Q: The target is an IrrE N-terminal-like domain-containing protein from Desulfovibrionales: MCVFCEKILFLITGDVTMPRMLDGEIPKNFVRNKATEVRKKYFKDYRSPQDAFDAIFCEFNGSVEYVEGDDREETLRVYPNSFVIFLPLSSSKARDNFTVAHELGHFFLHTEDKGDEILRFTRRGSNRREWEANWFAAELLMPEREFKKAVLELGCDEIELASKFDVSVAAASVRLSSLGLC

The starting design is a 74-residue minibinder: QPPPDSDEEEQNRLWKIEMHDEQGEPYYLSVRLREGIRVSRPPSPAMLAAIYEALKQYFDPESAERLYRELLAQ

Co-folded model of the target and the binder:
């Protein structure tokens, strides 16, 4: 049903040309803009991150596979018309939300112009690409404007902030620090 | 782990962007947010519009507008 082999063409890519960064590293504002566009499309009326993830999975033929042990290295595999996110078995739902958002960062940011190749992402990826995926996940789950508003309403209460955005306390704490709050 | 000072690094960094013109030929932009924009050859009107859209995609609105106006002045 959610059909499409046109994953190379993201919903927000330009229609005249398809600009590409030559060095493979992308500006932080591009990551923010991409996360904002994904959020606008899939997080409109969601009741949880899982509802939005399900919509994304449906459109891009995505799925999750749970794997045992910490020696499993592969975290995301992208086929021409589908993808699989590999999650560890012993993780909390809130931690899983950030992990899925992180791998979706790789899917939306790091699969440019690969043609028919299968792309494999691992826990030992480049530091810069991992930062970009983290920036994407943070903005997707805890958008700067909404997070700042929540801090005004709730204070620097990491537990309440984590609950509001369905992320771990650690993730909310990192977001506070990264935005220069508290 | 986030980078130690990504805002300063972003401002000082050379961003090199590849596009394609109306004939399908490669077209290059070089951007330093603190210095400005350079292009590989004078852009056509269609290319100018495409460059502005690319700048807005990659950079904050104020920087994208400033770089575009600088390009128009060249």
């Amino acid at each position: 049903m959610c059909v499409f082999c046109e994953k190379i063409l993201f919903l927000i890519t330009g229609d005249v040309t398809m600009p590409r960064m030559l060095d493979g590293e992308i500006p932080k504002n591009f990551v923010r803009n991409k996360a904002t566009e994904v959020r606008k499309k899939y997080f409109k009326d969601y009741r949880s991150p899982q509802d939005a993830f399900d919509a994304i999975f449906c459109e891009f033929n995505g799925s999750v596979e749970y794997v045992e042990g910490d020696d499993r290295e592969e975290t995301l595999r992208v086929y021409p018309n589908s993808f699989v996110i590999f999650l560890p078995l012993s993780s909390s739902k809130a931690r899983d939300n950030f992990t899925v958002a992180h791998e979706l960062g790789h899917f939306f940011l790091h699969t440019e112009d690969k043609g028919d190749e299968i792309l494999r992402f691992t826990r030992r990826g480049s530091n810069r690409r991992e930062w970009e995926a983290n920036w994407f996940a943070a903005e997707l789950l805890m958008p700067e404007r909404e997070f700042k508003k929540a801090v005004l309403e709730l204070g620097c209460d990491e537990i309440e902030l984590a609950s509001k955005f369905d992320v771990s306390v650690a993730a909310a704490s990192v977001r506070l620090s990264s935005l220069g709050l508290c | 782990q986030p980078p130690p000072d990504s805002d300063e690094e972003e401002q000082n960094r050379l961003w090199k962007i590849e596009m394609h013109d109306e004939q399908g030929e490669p077209y290059y932009l070089s951007v330093r947010l603190r210095e400005g924009i350079r292009v590989s050859r004078p852009p056509s009107p269609a290319m100018l519009a495409a460059i502005y859209e690319a700048l807005k995609q990659y950079f904050d609105p104020e920087s994208a507008e400033r770089l575009y106006r600088e390009l128009l002045a060249q």

Where do they meet?

A: Mainly along the target's loop from Pro19 to Pro27, which pairs with the binder's first strand. The binder's second helix lies by target Phe30, and its N-terminal region approaches target Arg128, Trp131 and Trp135. All structures here, and all gains, losses or ties, are computed rather than measured.

Q: Each step modifies the incumbent, the best design so far. Do E10K, K16R and Y28V together help or harm binding?

A: They harm predicted binding severely, leaving no reliable pose. Binder Glu10, in the first helix, forms a salt bridge with target Arg128, so lysine there may be repelled. Binder Lys16 and Tyr28 both rest on target Leu22, and their mutations could also contribute.

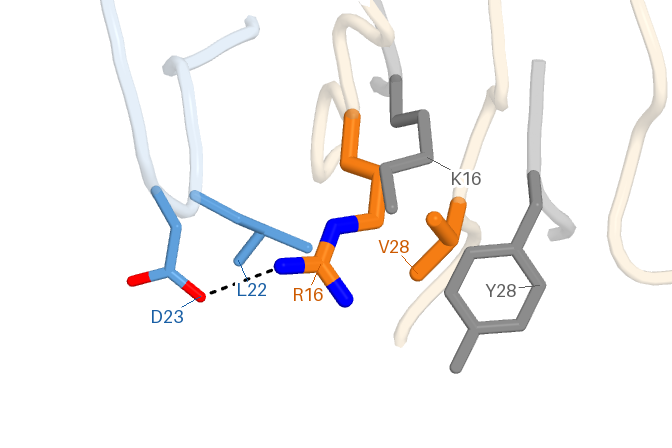
K16R and Y28V near target Leu22 and Asp23, with old side chains gray, new ones orange and target residues blue. The close-ups each come from a single predicted structure, whose polar contacts are dashed; a bond that most other predictions lack is treated as absent in the text.

Q: Is the variant with R13N and K16W a better binder than the incumbent?

A: No, it is predicted to be far poorer, with no trustworthy placement. Neutral asparagine cannot reproduce the salt bridge from binder loop residue Arg13 to target Glu25, and tryptophan may crowd the strand pairing at target Leu22.

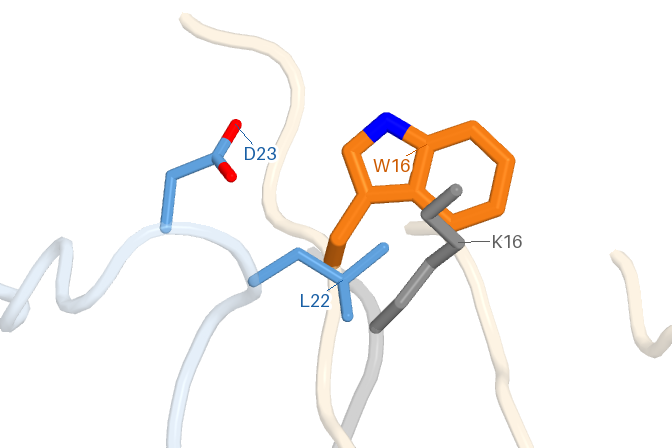
K16W beside target Leu22 and Asp23.

Q: Consider R13K, Y28W and D60R. Do they raise, lower or preserve binding?

A: They lower it in the prediction. Binder Lys13 keeps the bridge to target Glu25, but Trp28, on the second strand, loses hold of target Leu22. Binder Asp60 only grazes target Asn29, while arginine there brings positive charge near target Arg32. The lost packing and the repulsion are both plausible causes.

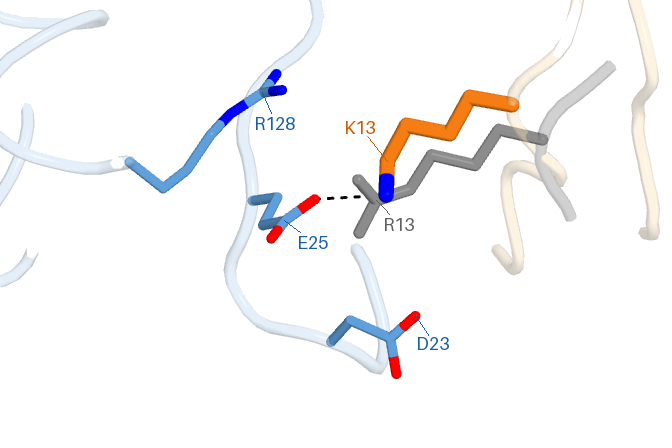
R13K with target Asp23, Glu25 and Arg128.

Q: Should E10L, R13V and Q57K keep, gain or lose binding?

A: They are expected to lose much of it, and the pose becomes uncertain. Hydrocarbon side chains replace the binder's charged partners for target Arg128 and Glu25. Lysine also puts a charge where binder Gln57 lies against target Phe30.

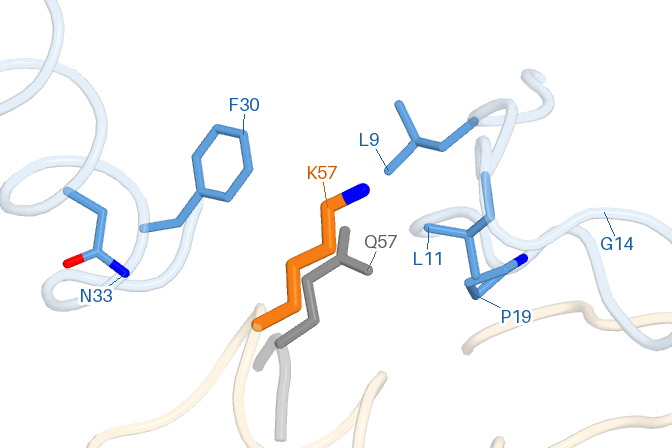
Q57K with nearby target residues, including Pro19, Phe30 and Asn33.

Q: Where does the variant with P3A, E10N and K16F stand against the incumbent?

A: Far behind in the prediction, without a dependable pose. Alanine offers less surface than binder Pro3 to target Trp131 and Trp135, asparagine lacks the charge for target Arg128, and phenylalanine adds bulk near target Leu22. Their shares cannot be separated.

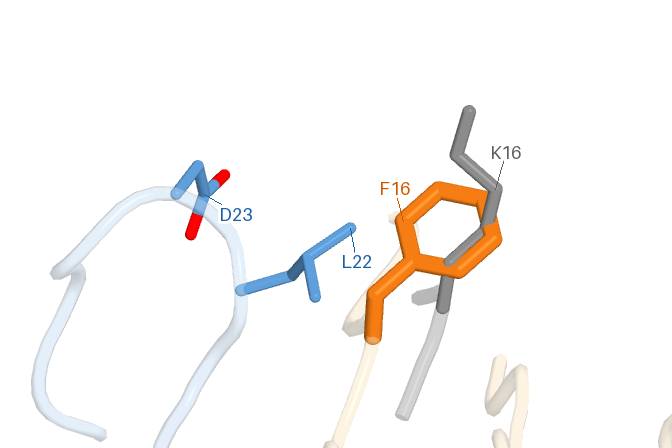
K16F next to target Leu22 and Asp23.

Q: Do Q1M, Y58H and F59Y help or harm?

A: They do heavy predicted harm, and no convincing complex emerges. Binder Gln1 only brushes the target, but Tyr58, on the second helix, lies against target Pro19, Met21, Pro27 and Phe30 and hydrogen-bonds to the Pro19 backbone. Smaller histidine may fill that space poorly. F59Y adds a hydroxyl to the ring resting on target Pro27.

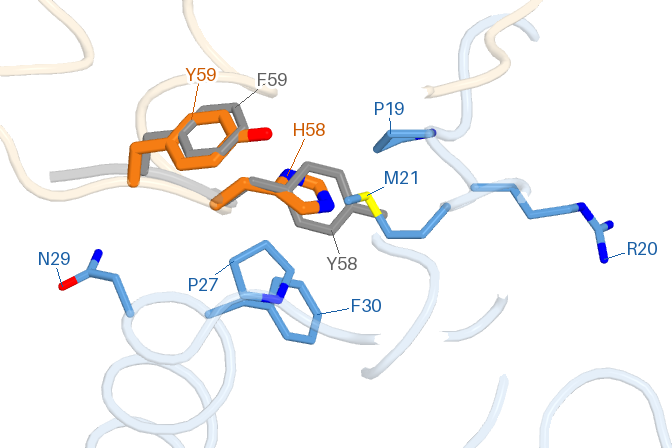
Y58H and F59Y among target Pro19, Met21, Pro27, Asn29 and Phe30.

Q: Do E10A and E18L make a better binder?

A: No, a poorer one is predicted. Binder Ala10 gives up the contacts with target Pro27, Lys28 and Arg128. Binder Leu18 retains the backbone pairing with target Arg20 and the packing on Leu22, but loses the Arg20 salt bridge. Both mutations remove an acid facing an arginine, which probably explains the drop.

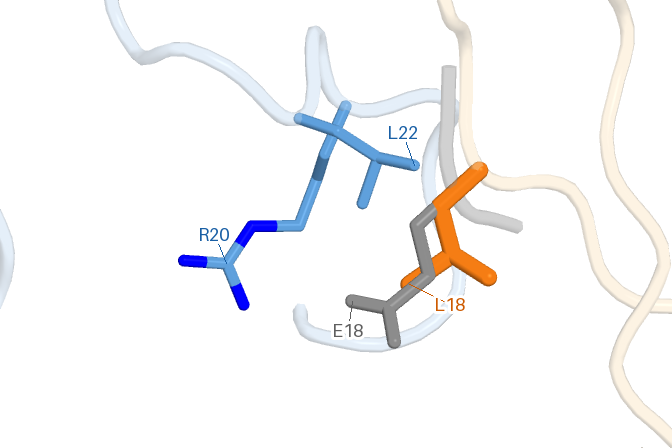
E18L with target Arg20 and Leu22.

Q: Do E10D and Q57L raise, lower or preserve binding?

A: They raise predicted binding, and this becomes the incumbent. Shorter Asp10 gives up packing on target Pro27 and Lys28, yet keeps the Arg128 salt bridge and the hydrogen bond to the Lys28 backbone. Binder Leu57 stays on target Phe30, though the backbone bond to Asn33 is absent in this model. Leucine may suit that aromatic surface better than glutamine, but neither mutation is tested alone.

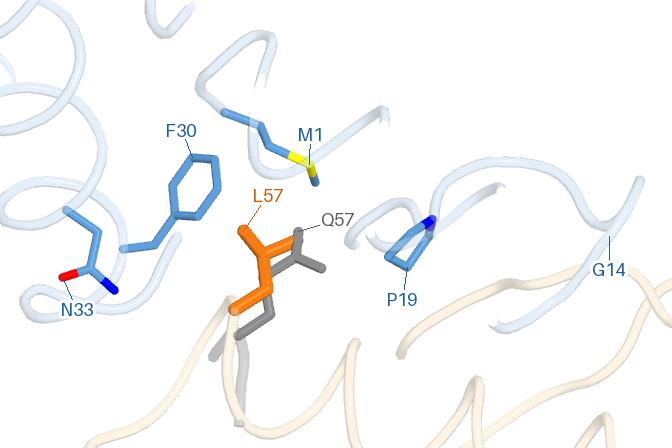
Q57L near target Pro19, Phe30 and Asn33.

Q: Are P4L, D21V and E53A likely to keep, gain or lose binding?

A: A large loss is expected, with no settled pose. In the incumbent, binder Pro4 touches target Trp131 and Glu53 touches target Leu9, while Asp21 has no stable contact. These modest contacts do not clearly explain the result.

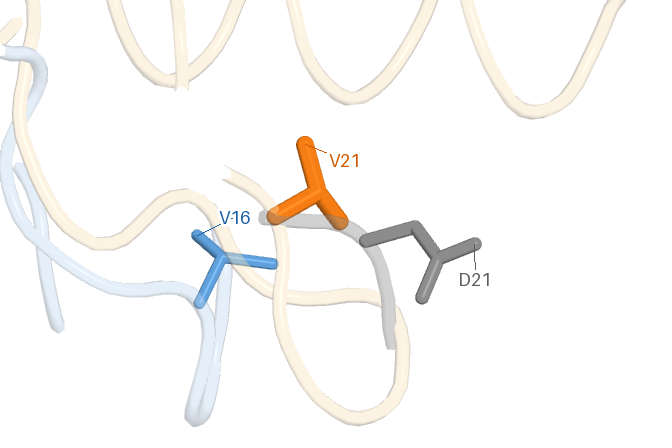
D21V near target Val16, with the variant laid onto the earlier design's pose.

Q: Where do E9L and W15Y leave the design?

A: Far behind the incumbent by prediction, its placement unresolved. Leucine removes binder Glu9's salt bridge to target Arg128. Binder Trp15, on the first strand, spans target Met21, Ile26 and Pro27, a hydrophobic patch that tyrosine's smaller ring may cover less well.

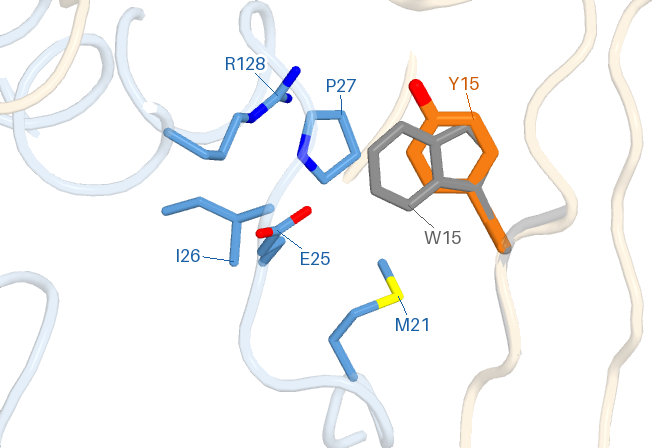
W15Y by target Met21, Ile26 and Pro27, with the variant overlaid on the earlier design's pose.

Q: Do Q1N, K16P and L33P help or harm?

A: They are predicted to help, and all are carried forward. Binder Pro16 keeps the backbone bond to target Leu22, presumably through its carbonyl, and packs against Asp23 as well as Leu22. Its ring may stiffen the strand in a suitable shape, though the credit is not isolated. Binder Asn1 just reaches target Trp131, and position 33 stays clear of the target.

Elsewhere, binder Asp7 gains a bridge to target Arg32 and binder Arg13 one to target Asp23. Binder Glu9's bridge disappears, suggesting it is dispensable.

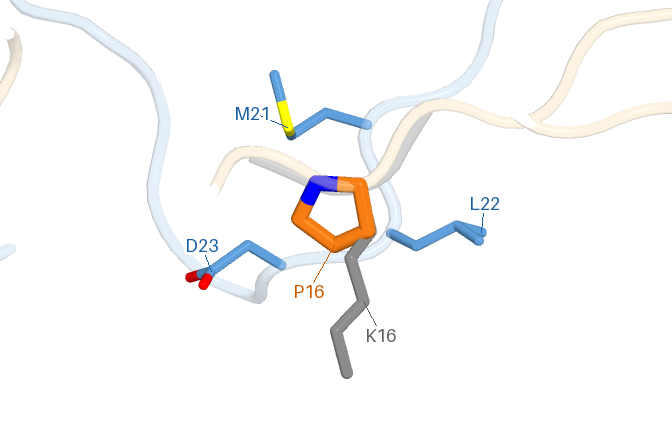
K16P with target Met21, Leu22 and Asp23.

Q: Do Q11R, Y28V and Y52R give a better binder?

A: Yes, the prediction is better, making this the new incumbent. Binder Val28 still packs on target Leu22, while positions 11 and 52 make no lasting contact before or after. Binder Asp10 regains target Pro27 and binder His20 meets target Thr17, though binder Tyr58 loses a bond to the target's Met21 backbone. The cause of the gain is unclear. Y28V also appears in the first step, so that loss probably owes more to its companions.

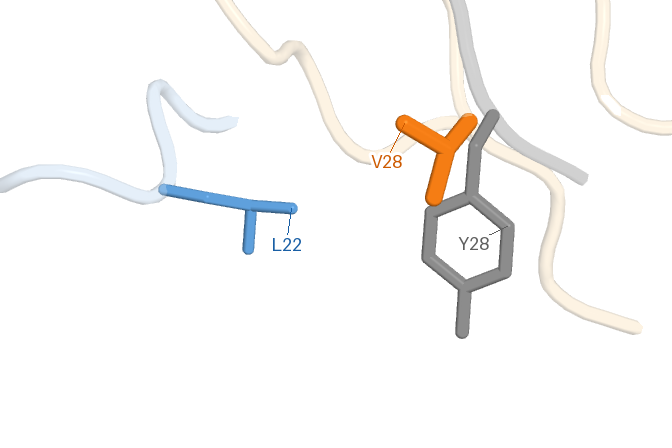
Y28V against target Leu22.

Q: Consider D7A and Y58W. Is binding raised, lowered or preserved?

A: Sharply lowered, in the model. Binder Ala7 loses the bridge to target Arg32. Binder Trp58 still touches target Met21, Pro27 and Phe30, but loses both the packing and the hydrogen bond at Pro19. Together with the histidine variant, this suggests that tyrosine's shape and hydroxyl suit the spot.

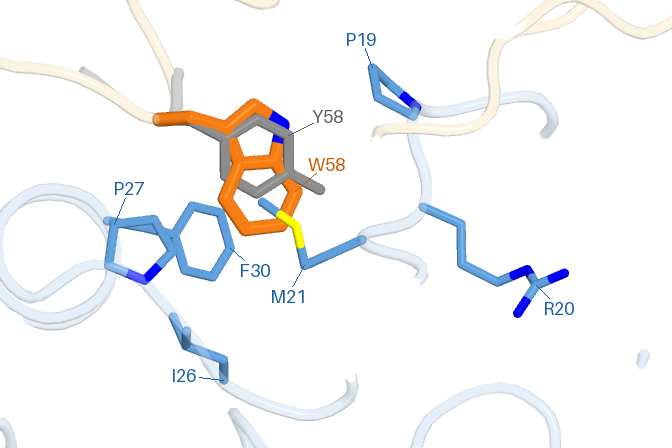
Y58W among target Pro19, Met21, Pro27 and Phe30.

Q: Would D10F and L57V keep, gain or lose binding?

A: They are expected to lose a great deal. Binder Phe10 packs on target Pro27 and Lys28 but forms neither the Lys28 hydrogen bond nor the Arg128 bridge, and binder Asp7's bridge goes too. In the incumbent, Leu57 reaches target Ile12 and Phe30 and bonds through its backbone to Asn33. Shorter valine misses Ile12. Extra packing at position 10 seems not to offset these losses.

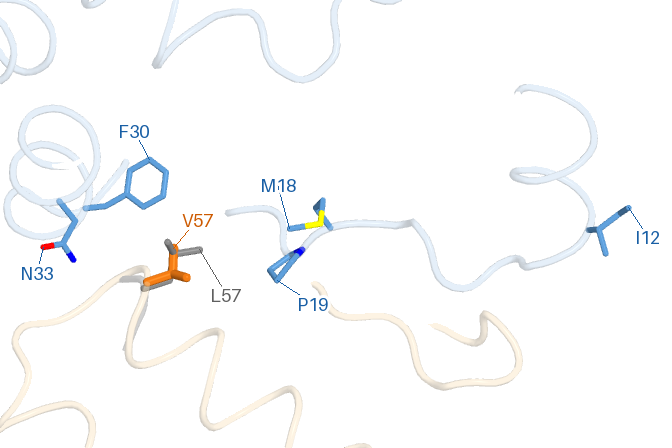
L57V with target Ile12, Phe30 and Asn33.

Q: Where does the variant with R13I and P16F stand?

A: Far behind, as modelled, with no credible pose. Isoleucine cannot replace binder Arg13's bridges to target Asp23 and Glu25. Phenylalanine swaps proline's compact constraint for bulk, and either mutation could be responsible.

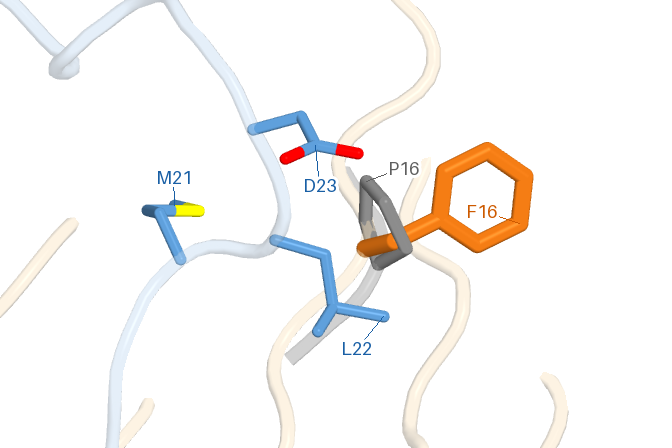
P16F near target Met21, Leu22 and Asp23.

Q: Do R13N and I17L help or harm?

A: They harm predicted binding greatly, again leaving the pose undetermined. The binder loses its positive charge facing target Asp23 and Glu25. Leucine also changes the branching of binder Ile17, which rests on target Met21, so even this conservative mutation may contribute.

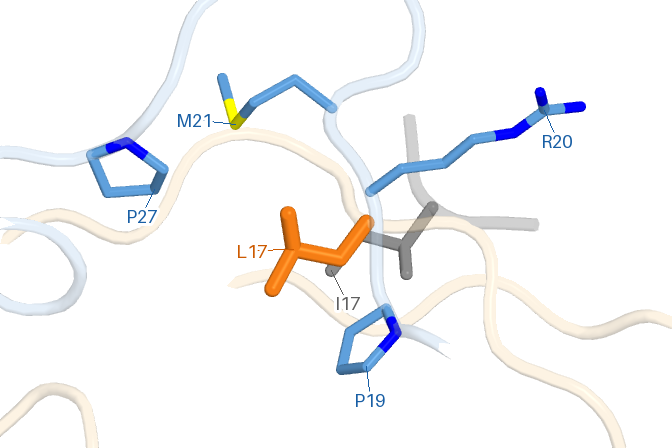
I17L with target Pro19, Arg20, Met21 and Pro27.

Q: Which design is best overall?

A: The one from step twelve, carrying Q1N, E10D, Q11R, K16P, Y28V, L33P, Y52R and Q57L. It is predicted to bind far better than the start, with a confidently modelled interface: NPPPDSDEEDRNRLWPIEMHDEQGEPYVLSVRPREGIRVSRPPSPAMLAAIREALKLYFDPESAERLYRELLAQ

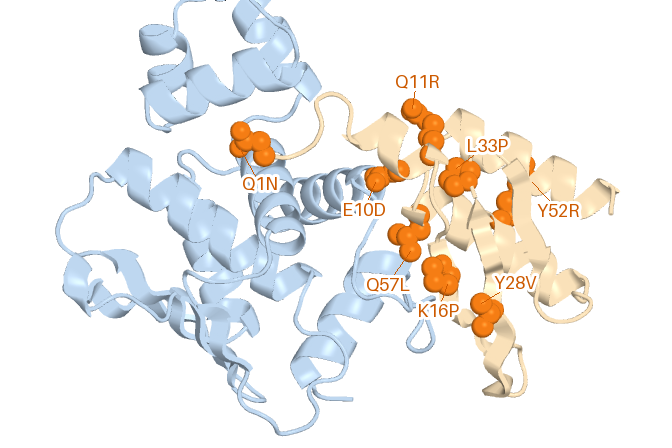
The final complex, with the target pale blue, the binder pale orange and side chains that differ from the start as orange spheres.

Q: What does this target want from a binder?

A: The predictions favor a strand paired with target Arg20 and Leu22, with proline at binder position 16 and valine acceptable at 28. For hydrophobic contact, they favor binder Trp15 and Ile17 on target Met21, Leu57 on target Ile12 and Phe30, Tyr58 reaching target Pro19, and Phe59 on target Pro27.

Around that core they favor matched charges: binder acids at 7, 10 and 18 facing target Arg32, Arg128 and Arg20 respectively, and arginine at 13 facing target Asp23 and Glu25.

They argue against removing those charges, placing large aromatics at 16, changing the rings at 15 or 58, and adding positive charge at 60. Every step combines mutations, so each single-position preference remains an inference.